Engineer: An arginine stands out on this target, in a loop beside a largely hydrophobic helical patch. The protein is a response regulator from a Xanthomonadales bacterium, possibly just one domain of it.

The target sequence is: MTVPLLRSQAAILVVDDDPDILDLVEILVSEAGLQPHCHADGDSALAALDRGDCEPALALLDILMPVMDGHELADALRQRRPQLPILFVSGFSPRRVSISDEGGPTALLHKPFRPQQLLEQIRLLLEQV

The starting antibody Fv is: VH: QVQLVQSGAEVKKPGASVKVSCKASGYNFKFYDMHWVRQAPGQGLEWIGEFLIVFSVTNYNEKFKSKATMTVDTSTNTAYMELSSLRSEDTAVYYCASLVIVGKDYGNYYWGQGTLVTVSS VL: DIQMTQSPSSLSASVGDRVTITCSASSSVTNLYWYQQKPGKAPKLLIYDASHLQSGVPSRFSGSGSGTDYTFTISSLQPEDIATYYCQQLDNTSSTFGQGTKVEIK

Here is the predicted structure of the unmutated complex.
């Protein structure tokens, strides 16, 4: 029995320790026709990537997380996928966050954000081959 | 079906307050921002403010910071706007509006039917 | 706050005419919307993100621009297009409407 070939959806790895933000992003990414893969911490996200459960086209990372912050997670992800686009989300200050584009496309979105801002940033990053 | 249903018209005297409600249905209320906009008779649209509900953040037009107070009740999917110290210049139709993403489109602004608040002595 | 200056405040044109309305912002904006409002009705969104046509809106409506200067066009005015048109900017913490443009048929 052959399963019908499903249309490919770009997988979006989402990592944020706030469950309300995870739920928001999951809904918005799904409504945009993309495939969200949500994790509450960096360790579970890396484990899923290492098992092959997710082949992300983009990673959406909260910066301030306990244990492994978004910068540490981004470094770990880019060791595995050097050109992986990364969108950082920060509840943040205007203090400079060091963001290097050397590994691949990188952008920053401040909390609070509007749903349209998130989706626009995701689309812009996905368009950078 | 996305719907925003507002409370009925109000007639108030100067100095009173009024609370307008906006009940949402047909979408995930918590995950979309709620805006309030007014339109005085024969005049243009004025943005009062927004409530970024999932973040519990409000942003007000500076003109309305001491006039309007926005609140939400996520258990009833209802947004509220209270106007204080009413003056005749506050006579207007007050709208709630939300930019809601349904399906794969970037979304649509859904507007309530408007609530006429009349302030007269 | 960003001010939106909309021009003209009113215009009168014939059926089939090209109609152009502009909005100028006091500083650069990133999200710009265009609305149509008919008397006694709530505004209706026509264009989002400066140039993207909302689903179900006729293709005679279009928008363009970036930064501070934005243009809304009706390529061939129809009788049902009699309305007041508004631009709106939405930045991270605020929103502003233009003062509106009343469009009438000659």
């Amino acid at each position: 029995m052959t399963v019908p070939l499903l249309r490919s959806q770009a997988a979006i790895l989402v990592v944020d320790d706030d469950p309300d933000i995870l739920d928001l992003v999951e809904i918005l990414v799904s409504e945009a026709g993309l495939q969200p893969h949500c994790h509450a911490d960096g360790d579970s996200a890396l484990a899923a990537l290492d098992r092959g459960d997710c082949e992300p086209a983009l990673a959406l990372l909260d910066i301030l997380m306990p244990v492994m912050d978004g910068h540490e997670l981004a470094d770990a992800l880019r060791q595995r996928r050097p050109q992986l686009p990364i969108l950082f989300v920060s509840g943040f200050s205007p203090r400079r966050v060091s963001i290097s584009d050397e590994g691949g496309p990188t952008a920053l979105l401040h909390k609070p954000f509007r749903p349209q801002q998130l989706l626009e940033q995701i689309r812009l990053l996905l368009e950078q081959v | 079906q996305v719907q925003l249903v507002q409370s009925g018209a109000e007639v108030k005297k100067p100095g009173a307050s009024v609370k307008v409600s906006c009940k949402a249905s047909g979408y995930n209320f918590k995950f979309y921002d709620m805006h309030w906009v007014r339109q005085a008779p024969g005049q243009g649209l004025e943005w009062i403010g927004e409530f970024l509900i999932v973040f519990s953040v409000t942003n007000y037009n500076e003109k309305f910071k001491s006039k309007a107070t926005m609140t939400v009740d996520t258990s009833t999917n209802t947004a509220y706007m209270e106007l204080s110290s009413l003056r005749s210049e506050d006579t207007a139709v007050y709208y709630c509006a939300s930019l809601v993403i349904v399906g794969k489109d970037y979304g649509n602004y859904y507007w309530g039917q408007g609530t006429l608040v009349t302030v007269s002595s | 706050d960003i001010q939106m200056t909309q021009s003209p405040s009113s215009l009168s044109a014939s059926v089939g005419d090209r109609v152009t309305i502009t909005c100028s912002a006091s500083s650069s904006v990133t999200n710009l919307y265009w609305y149509q409002q008919k008397p006694g009705k709530a505004p209706k969104l026509l264009i989002y993100d400066a140039s993207h046509l909302q689903s179900g809106v006729p293709s005679r409506f279009s928008g363009s621009g970036s930064g501070t200067d934005y243009t809304f066009t009706i390529s061939s005015l129809q009788p049902e297009d009699i309305a007041t048109y508004y631009c709106q900017q939405l930045d991270n913490t605020s929103s502003t409407f233009g003062q509106g443009t009343k469009v009438e048929i000659k």

How do they meet?

Analyst: All structures and outcomes here come from computation, not measurement, and numbering is sequential along each chain. That arginine, target Arg114, forms a salt bridge with VH Glu50 and hydrogen bonds with the backbone of VL Asp91 and Asn92. VH Phe31 and Phe55 cover the hydrophobic patch, while VH Lys30 pairs with target Asp20.

Engineer: The first trial combines VH L52G and VL T93D. Leu52 in CDR-H2 rests on target Pro112, and Thr93 in CDR-L3 grazes target Arg114. What happens?

Analyst: The variant underperforms badly in silico, with no reliable pose. Glycine removes a hydrophobic contact and may loosen the loop, but this pair alone cannot show which replacement is responsible.

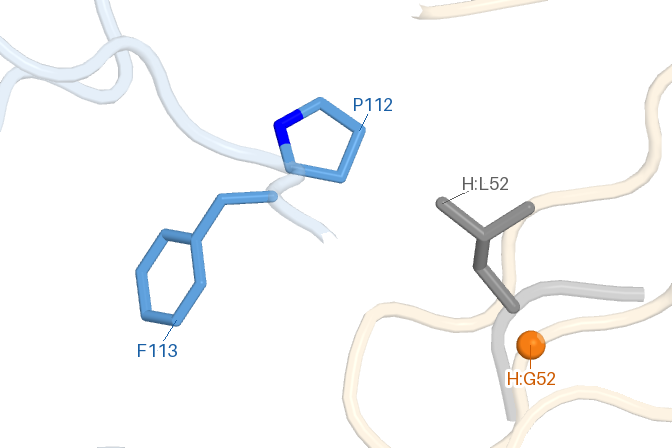
VH L52G near target Pro112 and Phe113, with the old side chain gray, the new one orange and target residues blue. The close-ups each come from a single predicted structure, whose polar contacts are dashed; the text counts only contacts that most of the models share.

Engineer: What about VH L99G, in CDR-H3, where the leucine lies against target Gln116?

Analyst: Computed binding holds steady, so the parent stays. Gly99 hydrogen bonds to Gln116 through its backbone, and VH Tyr106 picks up target Leu119, which may offset the lost side chain.

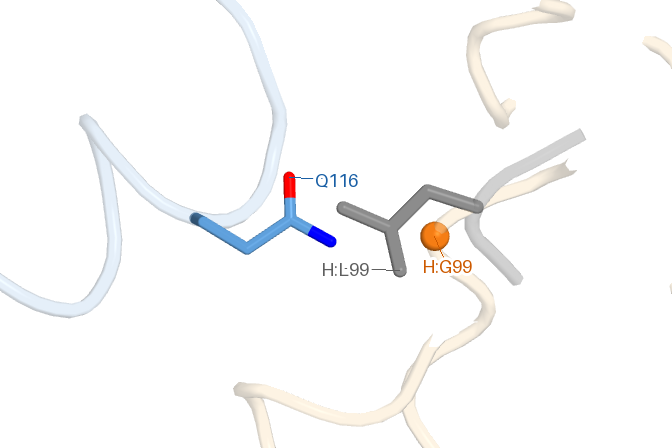
VH L99G beside target Gln116.

Engineer: Take VH I101K with VL N92F. Ile101 in CDR-H3 brushes target Leu28, Glu31, Pro115, Gln116 and Leu119. Asn92 hydrogen bonds to target Arg114 and Gln117.

Analyst: That pair is far inferior by the score, and its placement is uncertain. Lysine brings charge into partly hydrophobic surroundings, and phenylalanine cannot supply asparagine's side-chain hydrogen bonding. Either could be the cause.

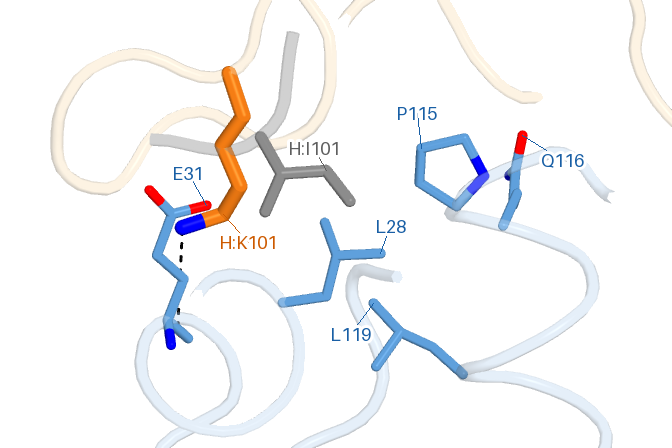
VH I101K with target Leu28, Glu31, Pro115, Gln116 and Leu119.

Engineer: And VH F31E with VL N92L? Phe31 in CDR-H1 covers target Asp23, Leu24 and Ile27, and Asn92 has those same hydrogen bonds.

Analyst: Computed binding goes down sharply, and no dependable complex emerges. Glutamate probably suits neither the hydrophobic residues nor the charge of Asp23. Leucine also removes a polar side chain, so the effects are not separable.

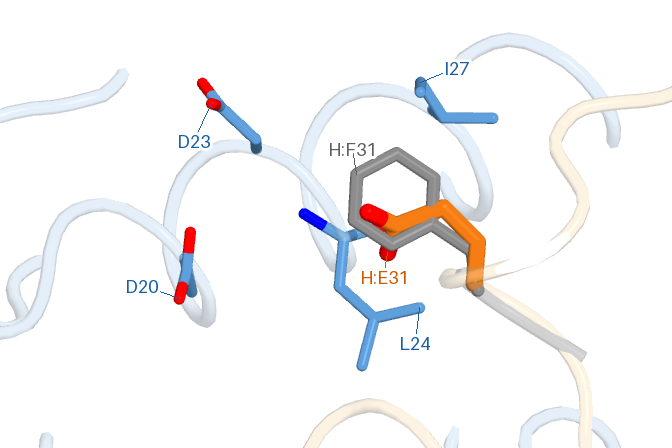
VH F31E laid onto the parent's pose, with target Asp20, Asp23, Leu24 and Ile27.

Engineer: How does VH N28Q fare? This CDR-H1 asparagine only just reaches target Ile27.

Analyst: It outperforms the parent in silico and is carried forward. Gln28 settles against Ile27, presumably because the extra methylene lengthens its reach while the tip stays polar.

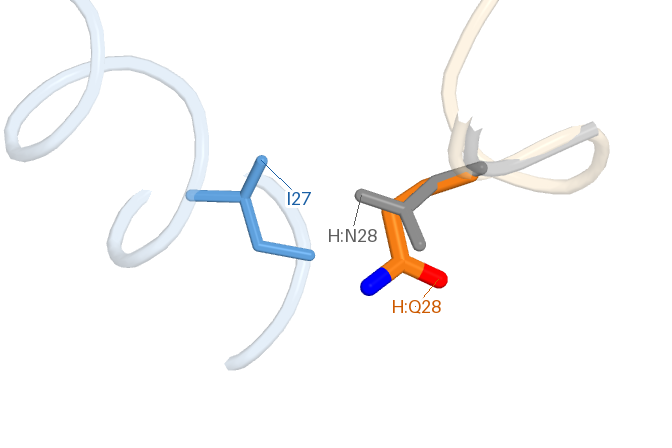
VH N28Q beside target Ile27.

Engineer: VL Y33N replaces a CDR-L1 tyrosine that has no lasting contact with the target. What follows?

Analyst: The two are about level by the score, and the parent is kept. Asparagine makes no regular contact either, so the ring seems dispensable here.

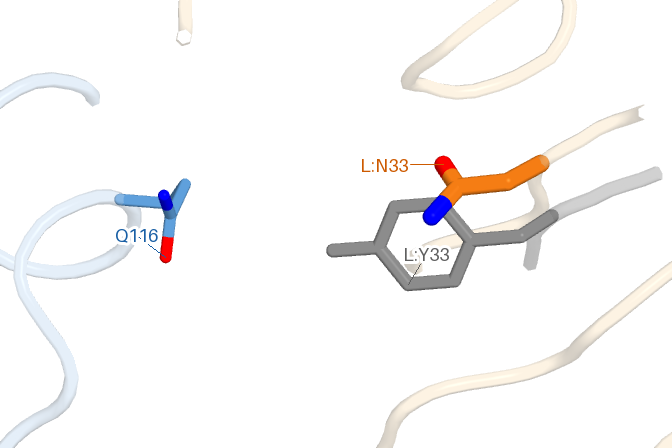
VL Y33N near target Gln116.

Engineer: Consider VL Y48F with VL D91E. Framework Tyr48 has no consistent target contact, while Asp91 in CDR-L3 hydrogen bonds to target Arg114 through its backbone.

Analyst: Predicted binding is essentially unchanged, and neither is adopted. Phe48 stays clear, and Glu91 only skims Arg114. VH Tyr32 loses target Pro115, and VL Asn92 loses its hydrogen bond to target Gln117. Those contacts appear expendable in this setting.

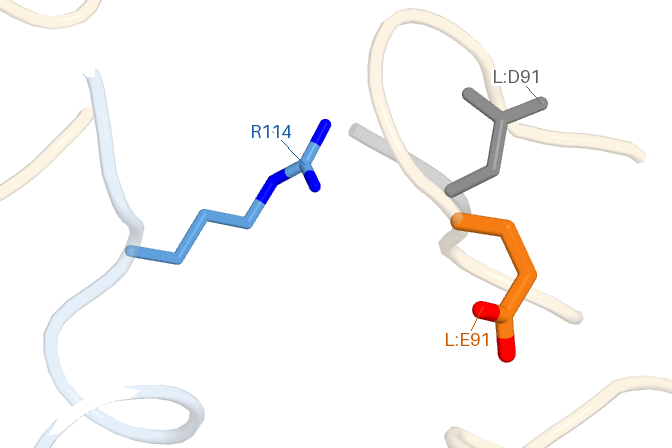
VL D91E beside target Arg114.

Engineer: What of VH F31D with VH E50D? Phe31 lies over target Asp23, Leu24 and Ile27, and Glu50 in CDR-H2 pairs with target Arg114.

Analyst: They are predicted to impair binding severely, leaving no trustworthy pose. Asp31 again puts an acid against a hydrophobic and acidic surface, and Asp50 may be too short for the salt bridge. Both acids at position 31 come with a second replacement, so neither is convicted alone.

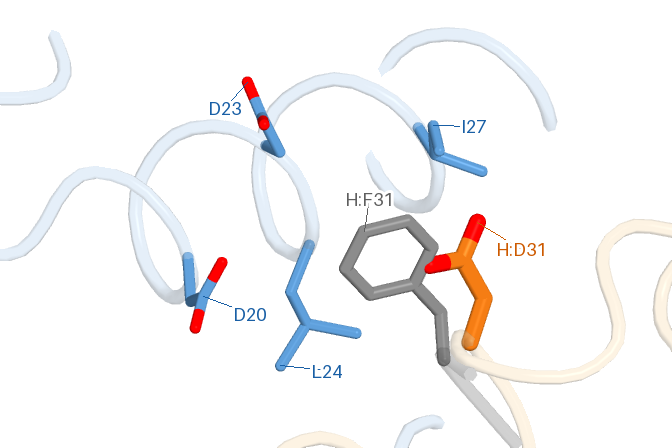
VH F31D laid onto the parent's pose, with target Asp20, Asp23, Leu24 and Ile27.

Engineer: Next come VH T58I in CDR-H2 and VH N108L in CDR-H3. Neither old residue keeps contact with the target.

Analyst: Computed binding goes up, and the parent takes on both. Neither new side chain engages the target, while VH Tyr32 loses target Leu28 and Pro115, and VH Leu99 loses target Gln116. The contacts do not explain the gain, and neither replacement can be credited individually.

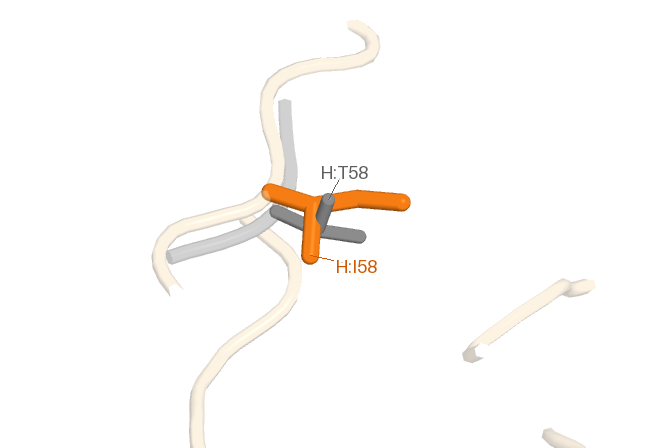
VH T58I, with no target residue close enough to draw.

Engineer: VH K104P changes a CDR-H3 lysine that also stays off the target. How does it compare?

Analyst: It is superior by the score and becomes the parent. Pro104 makes no steady contact, but the pose shifts. VH Lys30 gains a salt bridge to target Asp23, VH Val54 reaches target Ile21, and VH Ile101 trades target Glu31 for Leu24. VH Tyr106 lets go of target Gln116 and Leu119. Proline restricts the backbone and may favor a loop shape that fits the hydrophobic patch better.

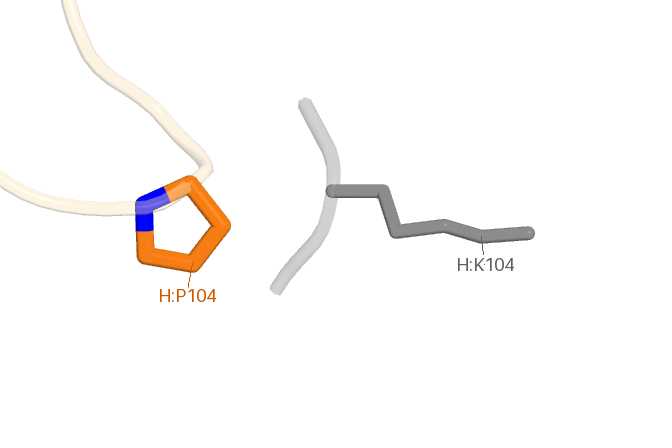
VH K104P, with the old binder laid onto the new pose and no target residue close enough to draw.

Engineer: What does VH L52I do, given that the leucine sits against target Pro112?

Analyst: It underperforms in silico and is dropped. Ile52 still meets Pro112, but VH Val54 loses target Ile21. Branching closer to the backbone may nudge the loop, suggesting that shape matters here as well as hydrophobicity.

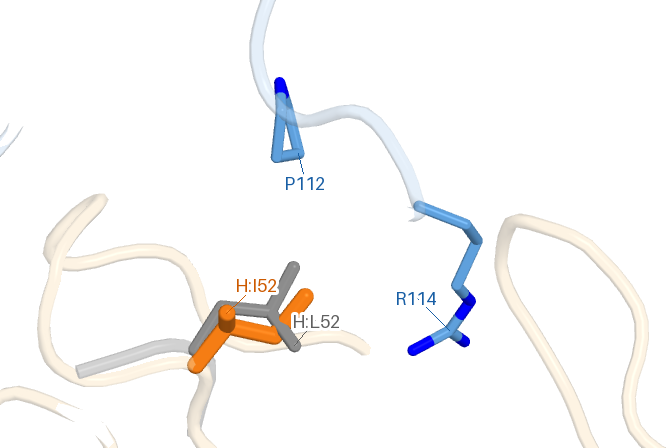
VH L52I with target Pro112 and Arg114.

Engineer: Now take VH K30A with VH F31S. Lys30 forms salt bridges with target Asp20 and Asp23, and Phe31 touches target Asp23, Leu24 and Ile27.

Analyst: The pair is predicted to impair binding. Neither small side chain holds contact with the target, and a salt bridge from VH Asp33 to target Arg114 also disappears. Losing charge pairing and hydrophobic cover plausibly accounts for it, in unknown shares.

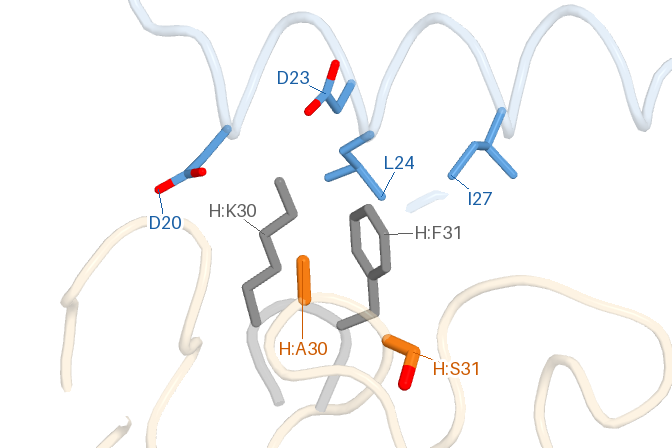
VH F31S and K30A with target Asp20, Asp23, Leu24 and Ile27.

Engineer: And VH Y106F, where the CDR-H3 tyrosine leans on target Pro115?

Analyst: It ties the parent in silico, near enough, and is not kept. Phe106 retains Pro115 and adds target Met1 and Gln116. The hydroxyl seems unnecessary, and extra contacts need not bring a predicted gain.

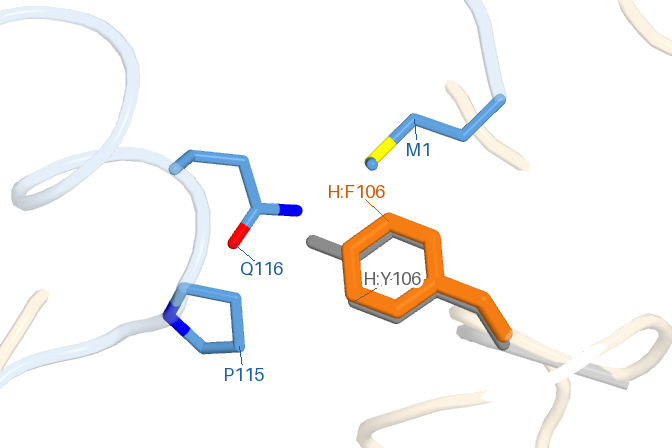
VH Y106F with target Met1, Pro115 and Gln116.

Engineer: VH F55Y adds a hydroxyl in CDR-H2. Phe55 nestles among target Ile21, Leu24, Lys111, Pro112 and Phe113. What is the result?

Analyst: Computed binding goes down steeply. Tyr55 keeps Ile21, Lys111 and Pro112 and hydrogen bonds to the Phe113 backbone, but loses Leu24 as the pose moves. VH Val54 loses target Ile21 and Leu24, and VH Lys30 its bridge to target Asp23. VH Ile101 gains target Pro115 and VL Asn92 bonds to target Gln117 again, without making up the difference. Accommodating the hydroxyl probably disrupts a snug hydrophobic fit.

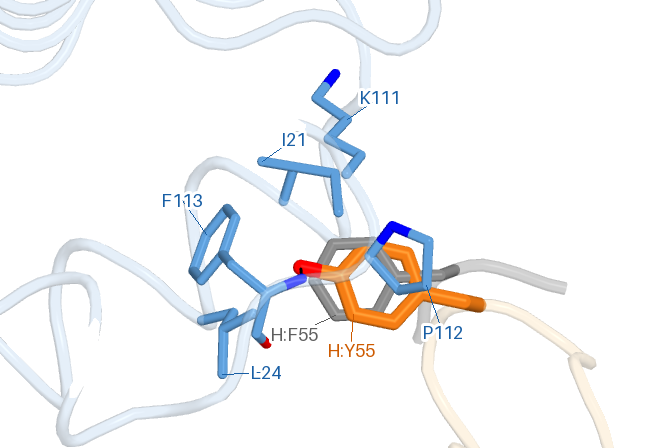
VH F55Y with target Ile21, Leu24, Lys111, Pro112 and Phe113.

Engineer: What about VH F55L, replacing the same ring in that pocket?

Analyst: It is far inferior by the score, with no convincing pose. Leucine is hydrophobic but smaller and not flat. Together with tyrosine, it suggests that the pocket needs phenylalanine's particular size and shape.

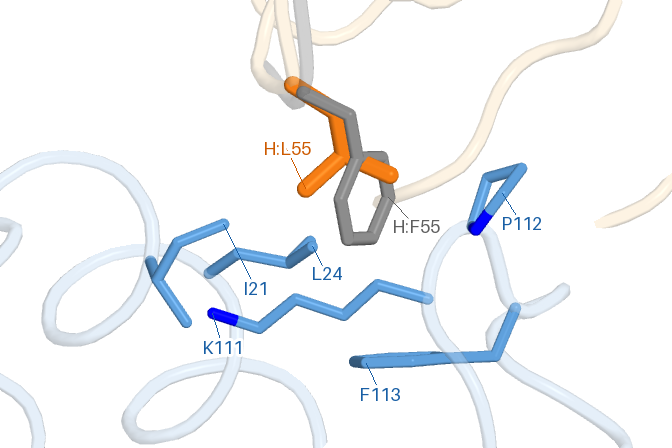
VH F55L with target Ile21, Leu24, Lys111, Pro112 and Phe113.

Engineer: How does VL T93D behave alone? The threonine has only glancing contact with target Arg114.

Analyst: Computed binding hardly moves, and the parent stands. Asp93 still just grazes Arg114, without a salt bridge, while VL Asn31 gains a hydrogen bond to target Gln116. This points to VH L52G as the likelier problem in the first trial, although the parent differs.

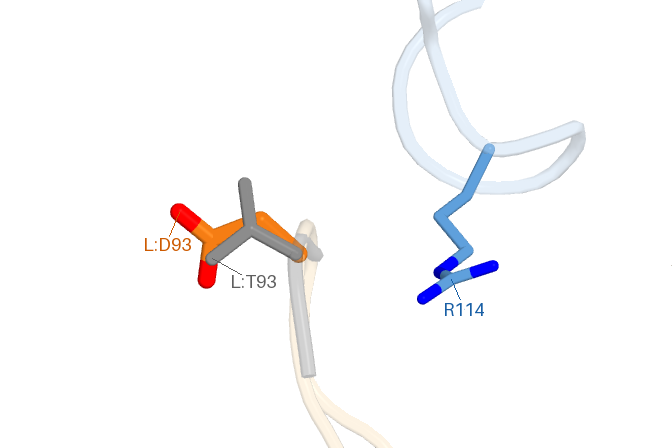
VL T93D beside target Arg114.

Engineer: And VH V102N? That CDR-H3 valine sits against target Ile27 and Leu28.

Analyst: It underperforms the parent in silico. Asn102 leaves both for a faint contact with target Glu31, and the pose shifts. VH Tyr32, Leu99 and Ile101 regain target Leu28, Gln116 and Glu31 respectively. However, the salt bridges from VH Lys30 to target Asp23 and from VH Asp33 to target Arg114 go, as does VH Val54's contact with target Ile21. A polar amide seems poorly matched to this hydrophobic spot.

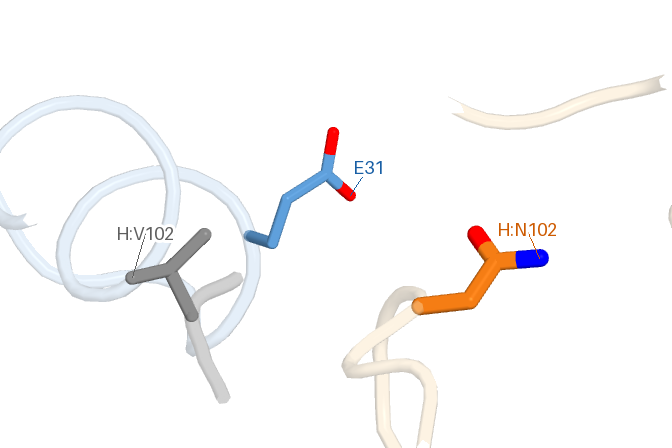
VH V102N near target Glu31, with the old binder laid onto the new pose.

Engineer: Which design comes out best overall?

Analyst: The one carrying VH N28Q, T58I, K104P and N108L, with VL unchanged. It far outperforms the start in silico, and its predicted interface is confident.

Its sequences are: VH: QVQLVQSGAEVKKPGASVKVSCKASGYQFKFYDMHWVRQAPGQGLEWIGEFLIVFSVINYNEKFKSKATMTVDTSTNTAYMELSSLRSEDTAVYYCASLVIVGPDYGLYYWGQGTLVTVSS VL: DIQMTQSPSSLSASVGDRVTITCSASSSVTNLYWYQQKPGKAPKLLIYDASHLQSGVPSRFSGSGSGTDYTFTISSLQPEDIATYYCQQLDNTSSTFGQGTKVEIK

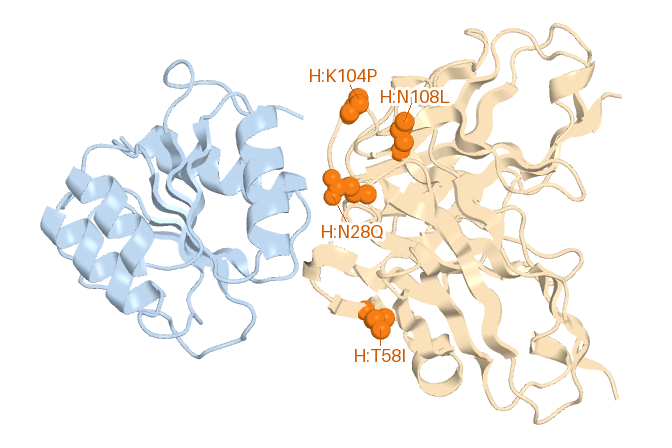
The final complex, target pale blue and binder pale orange, with side chains that differ from the start as orange spheres.

Engineer: So what does this target want from a binder?

Analyst: The predictions favor a closely fitted hydrophobic center. That means phenylalanine at VH 55, between target Ile21, Leu24 and the loop around Pro112, with leucine at VH 52. VH Val54, Phe31, Ile101 and Val102 extend the nonpolar cover across target Ile21, Leu24, Ile27 and Leu28.

Complementary charges flank it: VH Lys30 faces target Asp20 and Asp23, and VH Asp33 and Glu50 face target Arg114, which the backbone of VL Asp91 and Asn92 also holds. Support for these comes from the modelled contacts and, for some, from paired replacements. Outside the core, the predictions favor glutamine at VH 28, proline at VH 104, and VH Ile58 with Leu108, though none makes a firm contact in the final model.

They argue against reshaping VH 52 or 55 and making VH 102 polar. Less certainly, they disfavor acidic or small residues at VH 31, charge at VH 101 and hydrophobic residues at VL 92. A new hydrogen bond is not expected to pay for a disturbed hydrophobic fit.